# Mutating an antibody Fv against a DUF961 protein

The target is a DUF961 domain-containing protein from Bacilli.

Target sequence: MKITMTEAVVKESFGDILYIGCEVKREYDRELPELERPIKSATVTVGAEKYDKSIEIKLEADEKGAIHLPNVKKFAKVKMTDFIYDPKAKANTFSGGDSGETTAWGTLNENFTATTVQAVNPADKLADENGEKNK

Starting Fv, numbered sequentially along each chain: VH: EVQLVESGAEVKKPGSSVKVSCKASGYQLQFYLIHWVRQAPGQGLEWMGGILFSYGTKYYAQKFQGRVTITADESTSTAYMELSSLRSEDTAVYYCARSFEARPSKMDVWGQGTTVTVSS VL: QSALTQPASVSGSLGQSVTISCTGTSSDIGGYNGVSWYQQHPGKAPNLMIYETTRSSGVSNRFSGSKSGNTASLTISGLQAEDEADYYCSSADDNNRVVFGGGTKLTVL

Predicted structure:
Amino acid sequence: MKITMTEAVVKESFGDILYIGCEVKREYDRELPELERPIKSATVTVGAEKYDKSIEIKLEADEKGAIHLPNVKKFAKVKMTDFIYDPKAKANTFSGGDSGETTAWGTLNENFTATTVQAVNPADKLADENGEKNK
Amino acid sequence: EVQLVESGAEVKKPGSSVKVSCKASGYQLQFYLIHWVRQAPGQGLEWMGGILFSYGTKYYAQKFQGRVTITADESTSTAYMELSSLRSEDTAVYYCARSFEARPSKMDVWGQGTTVTVSS
Amino acid sequence: QSALTQPASVSGSLGQSVTISCTGTSSDIGGYNGVSWYQQHPGKAPNLMIYETTRSSGVSNRFSGSKSGNTASLTISGLQAEDEADYYCSSADDNNRVVFGGGTKLTVL
């Protein structure tokens, strides 16, 4: 079941969201320096005001297949576009003894995706290579 | 339910240092700033600096840069403020307070205050 | 870091309304960070009353906050004797540096 996490739903359920970091995995290509290799996947870690766990958000590619990395200072307030919560329940079972009795329990995998993660305050953007200020 | 409890009153001589502690009881300092705010007798509130408790990122008011050191010990849920080269003008009540990092000015829990007296 | 500007004192009679102003700049009050209002009784720590327009838990609905441009206002309606205290506004700049107003002494006549 996929849940669309509008800004209103995020604010109500999680409160304000803080940027922690982004892990980028790139395609292997020994002919290129690491930062020139195509992005295979990217996962953003954020913190939430009303949720006591870090949230990992997988970045989805846009219509052209590009993954847009966040350009945000650590701990800045962020917002997400196309933010989706897709919890997956997993049933676990154990059958014991000659009676064939079965014990069952559930595990919840919390999957989050978004197209972008952006600073709410423009001053929280990282400076670009031209040395432009982020104020 | 969250409480901030500060260390006891101190009397110091000019030129010495003071270190005030602020122990959090109750839940979570993740993504919270611990601020230090002082108030001299008959004066207003003056922000000195703060620390993002679990990550150690520090923020200092320009006036205190070089004289104040703010630290945190996650294992004891305690923040510290050390003010060096004390002068009589540093006589004040020193408060700690917390805010969520995205709302720095929203200090929703305050310590009781620590009186520091600097006299000859 | 400049202090925010508040009147040094305001007064009102029991049951009246008073408004305390707090003026800053586009870098603090007029920026992206919110405005907080604190009440302080003598000998006690400050107490957060309002952030932006939202009252802290347990704060009477007689207290309301507003902002226009670089000026924030705290309005206290139906003044009661216990409202007599010092009031401080606070905001932050884009570098997470907090700034307080100079404080306003409210006298209830």

Every structure and every effect on binding below is a computed prediction, not a measurement.

## CDR-H3 and the CDR1 loops

Round 1. VH Glu101 rests against target Phe75. What does VH Glu101Asp do?

Prediction: The modelled interaction gets weaker, so the starting design remains the running best. The charge is unchanged, and with no reliable pose for the variant, the cause is unclear.

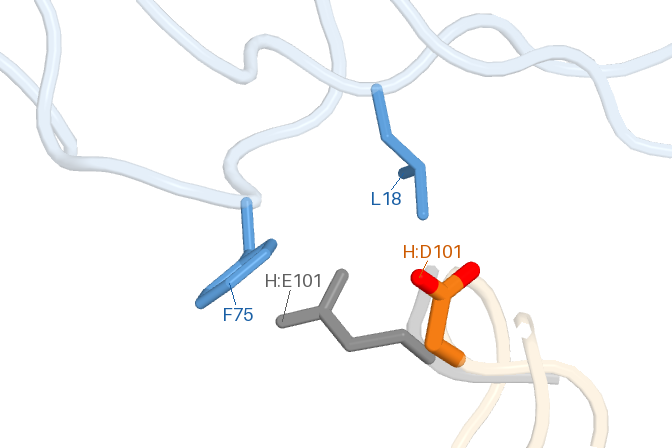
VH Glu101Asp overlaid on the earlier pose, with the old side chain gray, the new one orange, and target Leu18 and Phe75 blue. Throughout, dashed lines are the polar contacts of just the one model drawn; a bond that most other predictions lack is treated as absent in the text.

Round 2. VH Ala102 touches target Lys77. How does VH Ala102Trp fare?

Prediction: It is computed to be unfavorable and is dropped. The variant cannot be placed with confidence; perhaps the bulky indole lacks room.

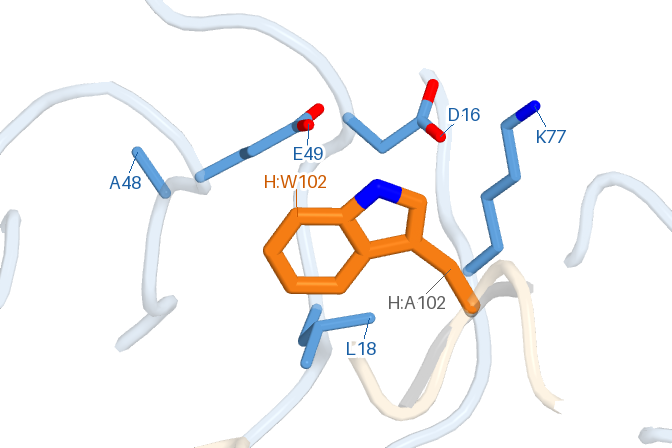
VH Ala102Trp overlaid on the earlier pose, near target Asp16, Leu18, Glu49 and Lys77.

Round 3. VH Gln28 makes no lasting contact with the target. What follows from VH Gln28Asp?

Prediction: The variant is predicted to bind more weakly, so glutamine stays. Its pose is uncertain, and the contacts do not explain the loss.

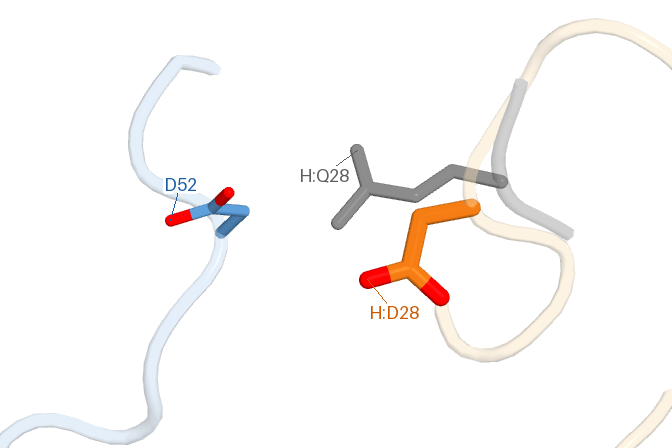
VH Gln28Asp overlaid on the earlier pose, with target Asp52.

Round 4. VH Phe100 lies against target Asp16, Leu18 and Glu49. What happens with VH Phe100Gly?

Prediction: Modelled binding weakens, and the mutation is set aside. No dependable pose emerges, but removing the ring probably leaves this patch uncovered.

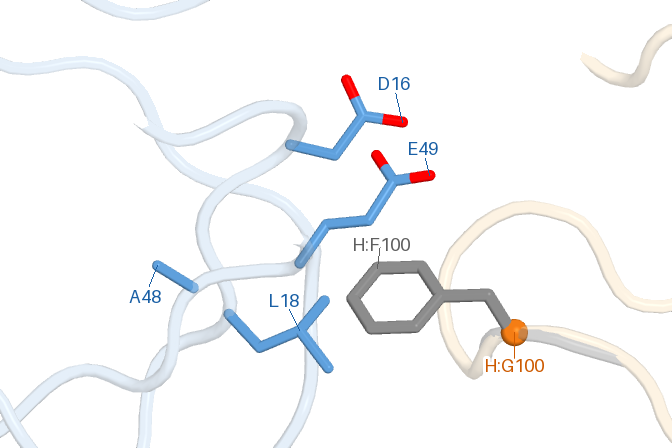
VH Phe100Gly overlaid on the earlier pose, near target Asp16, Leu18 and Glu49.

Round 5. VL Tyr32 meets target Asn121 and Pro122. How does VL Tyr32Leu compare?

Prediction: Leucine is computed to be unfavorable, with an unresolved pose, and tyrosine stays. Aromatic faces often stack well on proline, which a branched side chain may fail to imitate.

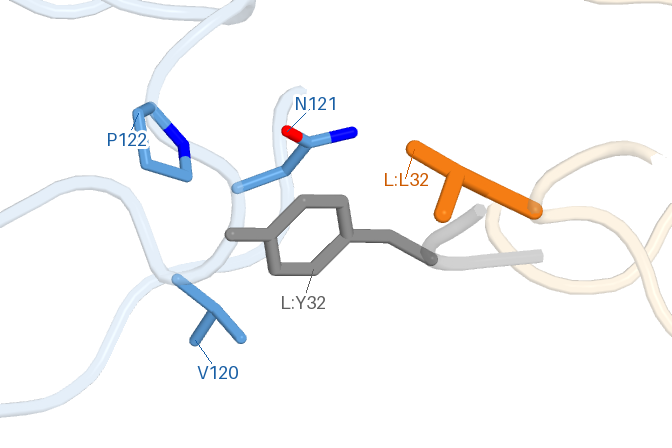
VL Tyr32Leu with target Val120, Asn121 and Pro122.

Round 6. What does VH Glu101Trp do where glutamate touches target Phe75?

Prediction: Weaker binding is expected, leaving the running best unchanged. The variant has no trustworthy pose. An aromatic neighbor does not guarantee space for another ring.

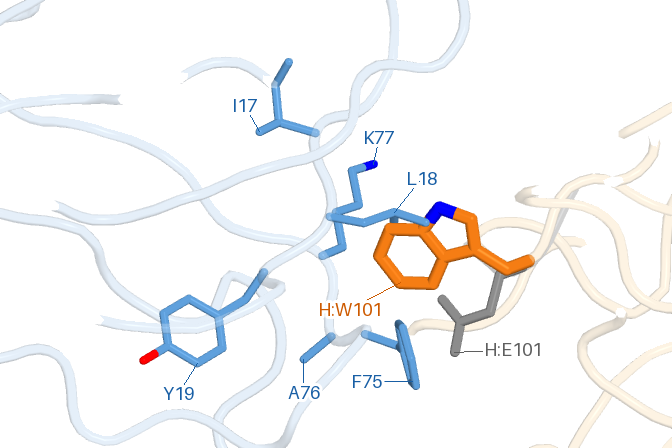
VH Glu101Trp overlaid on the earlier pose, near target Leu18, Phe75 and Lys77.

Round 7. VH Phe100Arg puts a positive charge where the ring meets target Asp16, Leu18 and Glu49. What results?

Prediction: The modelled interaction gets weaker, and phenylalanine stays. Placement is uncertain, but any attraction to the two acids seems not to repay the loss of aromatic packing.

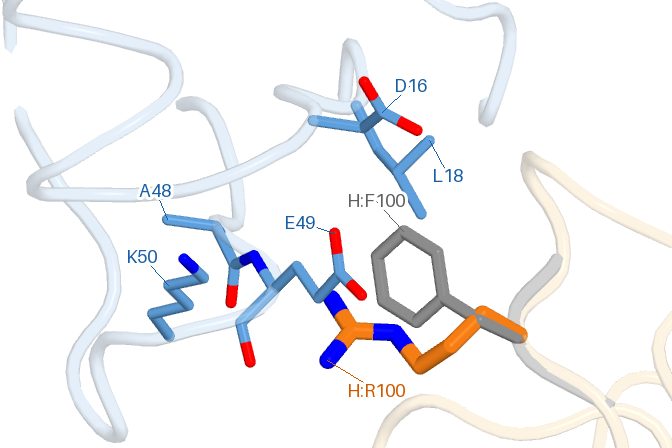
VH Phe100Arg overlaid on the earlier pose, near target Asp16, Leu18 and Glu49.

## CDR-H2 beside target Phe75

Round 8. VH Thr57 only grazes target Phe75. What is the effect of VH Thr57Glu?

Prediction: The variant is predicted to bind more tightly and becomes the running best. The glutamate finds no consistent partner on the target, so direct contacts do not account for the gain.

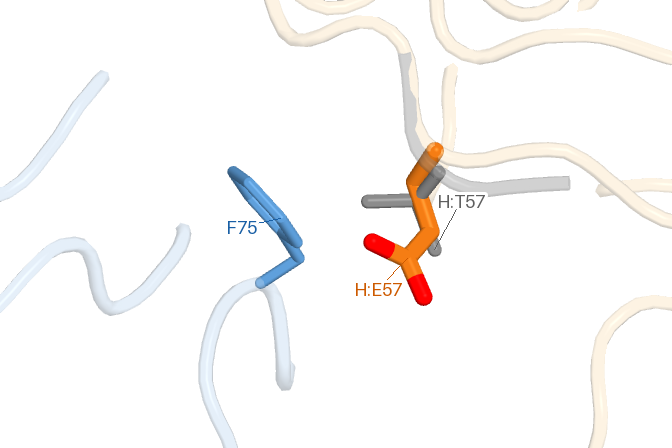
VH Thr57Glu with target Phe75.

Round 9. VH Tyr55 leans on target Phe75. How does VH Tyr55Val fare?

Prediction: It is computed to be strongly unfavorable and is discarded. No reliable pose results; valine probably cannot reproduce the contact between two rings.

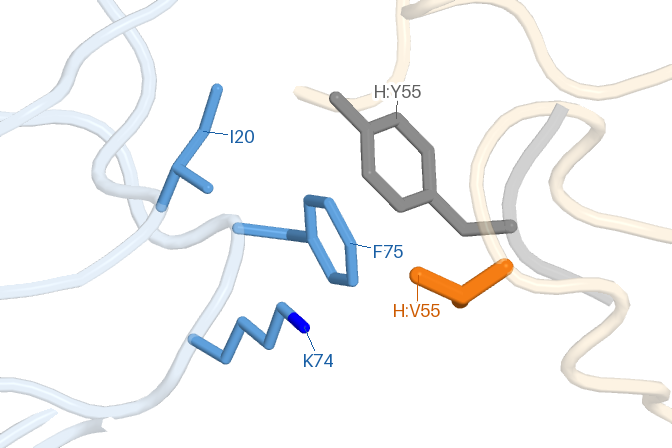
VH Tyr55Val with target Ile20, Lys74 and Phe75.

## CDR-H3 and CDR-L1

Round 10. In the running best, VH Glu101 touches target Leu18 as well as Phe75. What does VH Glu101Tyr do?

Prediction: Binding is predicted to weaken, so the mutation is not kept. Tyrosine touches the same residues, which suggests that extra bulk against them brings no benefit at this position.

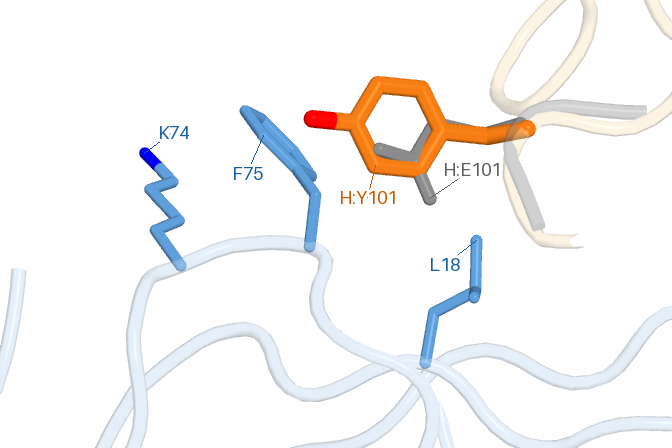
VH Glu101Tyr with target Leu18, Lys74 and Phe75.

Round 11. VL Tyr32 still sits against target Asn121 and Pro122. What about VL Tyr32Val?

Prediction: The modelled interaction is weaker, the pose is in doubt, and tyrosine stays. Taken with the leucine result, this suggests that hydrophobicity alone cannot replace the flat phenol ring.

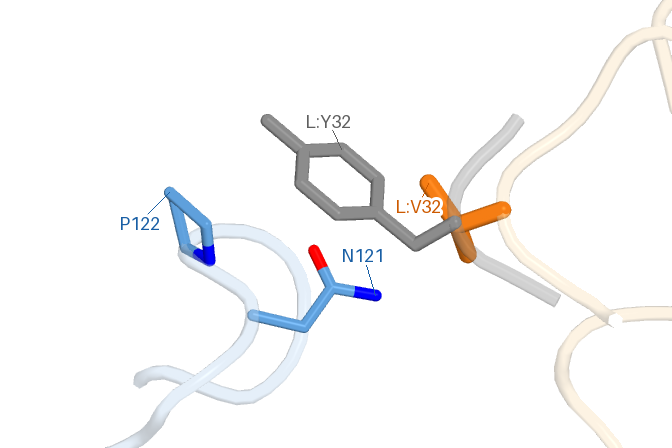
VL Tyr32Val with target Asn121 and Pro122.

Round 12. VH Arg103 forms salt bridges with target Asp16 and Glu49. What happens when VH Arg103Asp reverses its charge?

Prediction: The reversal is computed to be favorable and joins VH Thr57Glu in the running best. Aspartate forms a salt bridge with target Lys77 and touches target Asp16, although it lies close to the negative charges of both former partners. Elsewhere, VH Phe31 gains contact with target Ser54, VH Phe100 reaches target Ile17, and VH Tyr32 hydrogen-bonds to the backbone of target Glu49. The new bridge and a closer overall fit plausibly outweigh the repulsion.

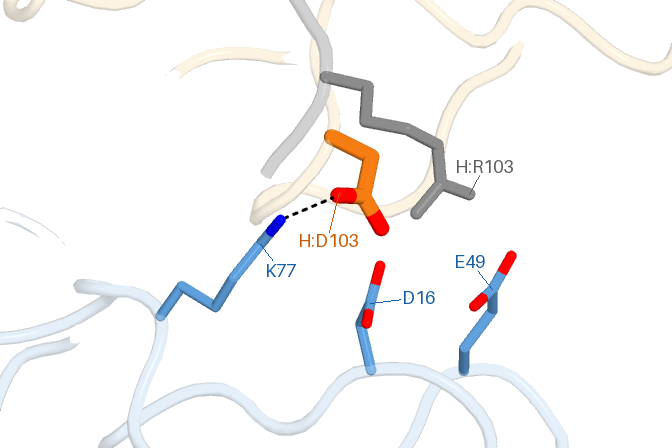
VH Arg103Asp with target Asp16, Glu49 and Lys77.

## The VH loops around target Leu18 and Phe75

Round 13. VH Tyr55 remains against target Phe75. How does VH Tyr55Leu compare?

Prediction: This variant is predicted to bind far more weakly and is dropped. Leucine still reaches target Phe75, but VH Glu101 loses target Leu18 and VL Asp94 loses target Ala123. Since valine also fares badly, the tyrosine ring may help seat the whole Fv.

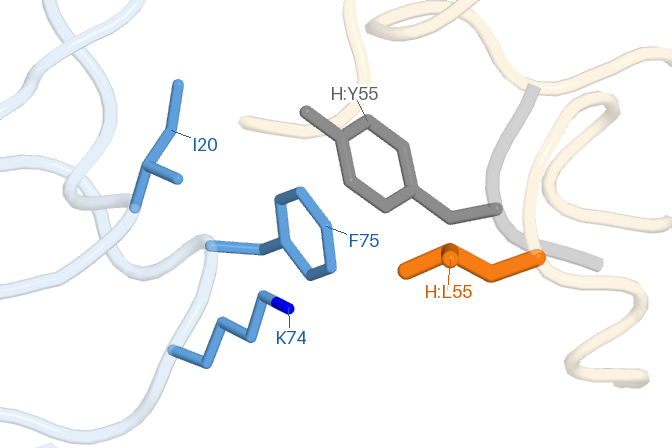
VH Tyr55Leu with target Ile20, Lys74 and Phe75.

Round 14. VH Glu101 contacts target Leu18 and Phe75. What follows from VH Glu101Gly?

Prediction: The modelled interaction gets much stronger, and the mutation enters the running best. Glycine merely brushes target Leu18, but other residues gain contacts: VH Tyr55 with target Ile20, VH Glu57 with target Phe75, and VH Ala102 with target Leu18. Losing the side chain may give the loops room or flexibility to settle. That would fit the results for aspartate, tryptophan and tyrosine, though those come from earlier backgrounds.

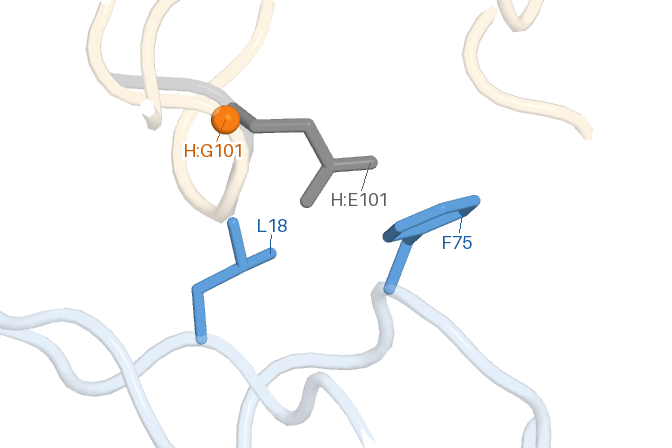
VH Glu101Gly with target Leu18 and Phe75.

Round 15. VH Phe100 now covers target Asp16, Ile17, Leu18, Gly47, Ala48 and Glu49. What does VH Phe100Met do?

Prediction: Much weaker binding is expected, with no credible pose, so phenylalanine stays. Methionine is hydrophobic, but like glycine and arginine it lacks the rigid ring that this surface appears to prefer.

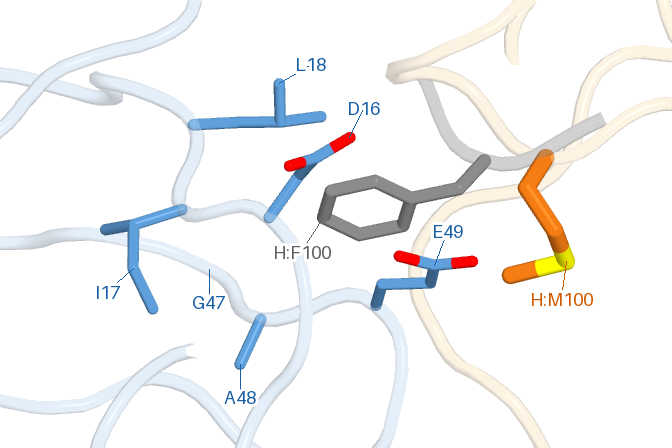
VH Phe100Met with target Asp16 to Leu18 and Gly47 to Glu49.

Round 16. VH Phe31 lies against target Leu18, Ile20, Gly47, Lys53 and Ser54. What is the effect of VH Phe31Tyr?

Prediction: Computed binding is about the same, and the running best keeps phenylalanine. Tyrosine retains all these contacts except target Lys53, so the shared ring probably does most of the work.

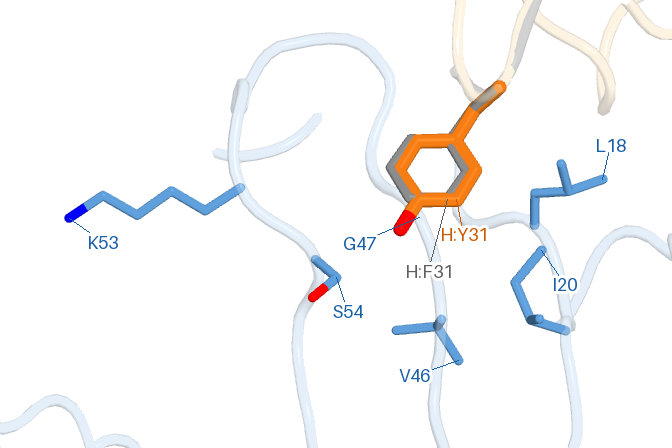
VH Phe31Tyr with target Leu18, Ile20, Gly47, Lys53 and Ser54.

## The whole interface

The best design overall is VH Thr57Glu + Glu101Gly + Arg103Asp, with VL unchanged. It is predicted to bind far more tightly than the starting Fv, and its interface is modelled with confidence.

Final sequence: VH: EVQLVESGAEVKKPGSSVKVSCKASGYQLQFYLIHWVRQAPGQGLEWMGGILFSYGEKYYAQKFQGRVTITADESTSTAYMELSSLRSEDTAVYYCARSFGADPSKMDVWGQGTTVTVSS VL: QSALTQPASVSGSLGQSVTISCTGTSSDIGGYNGVSWYQQHPGKAPNLMIYETTRSSGVSNRFSGSKSGNTASLTISGLQAEDEADYYCSSADDNNRVVFGGGTKLTVL

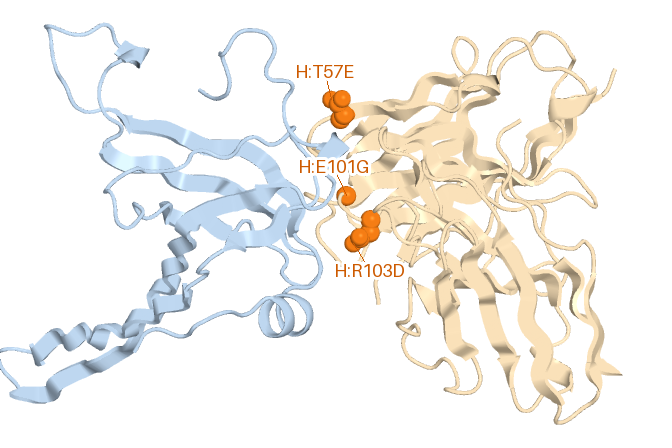
The final complex, with the target pale blue, the binder pale orange and the side chains that differ from the start as orange spheres.

The predictions favor aromatic side chains at the main contacts. VH Phe100 covers the target stretches around Leu18 and Ala48, VH Tyr55 meets target Ile20 and Phe75, and VL Tyr32 meets target Asn121 and Pro122. At VH position 31, phenylalanine and tyrosine serve about equally.

In CDR-H3, they favor glycine at VH 101, alanine over tryptophan at VH 102, and aspartate over arginine at VH 103, where it pairs with target Lys77. Glutamate is preferred to threonine at VH 57, for unclear reasons. The final model also places VH Leu52 against target Phe75, a salt bridge between VH Lys106 and target Glu49, and hydrogen bonds linking VH Tyr32 to that residue's backbone and VL Asp94 to target Asn121, though no round tests these binder positions.

The predictions argue against trading the rings at VH 55, VH 100 or VL 32 for nonaromatic side chains, adding bulk at VH 101 or 102, and placing aspartate at VH 28.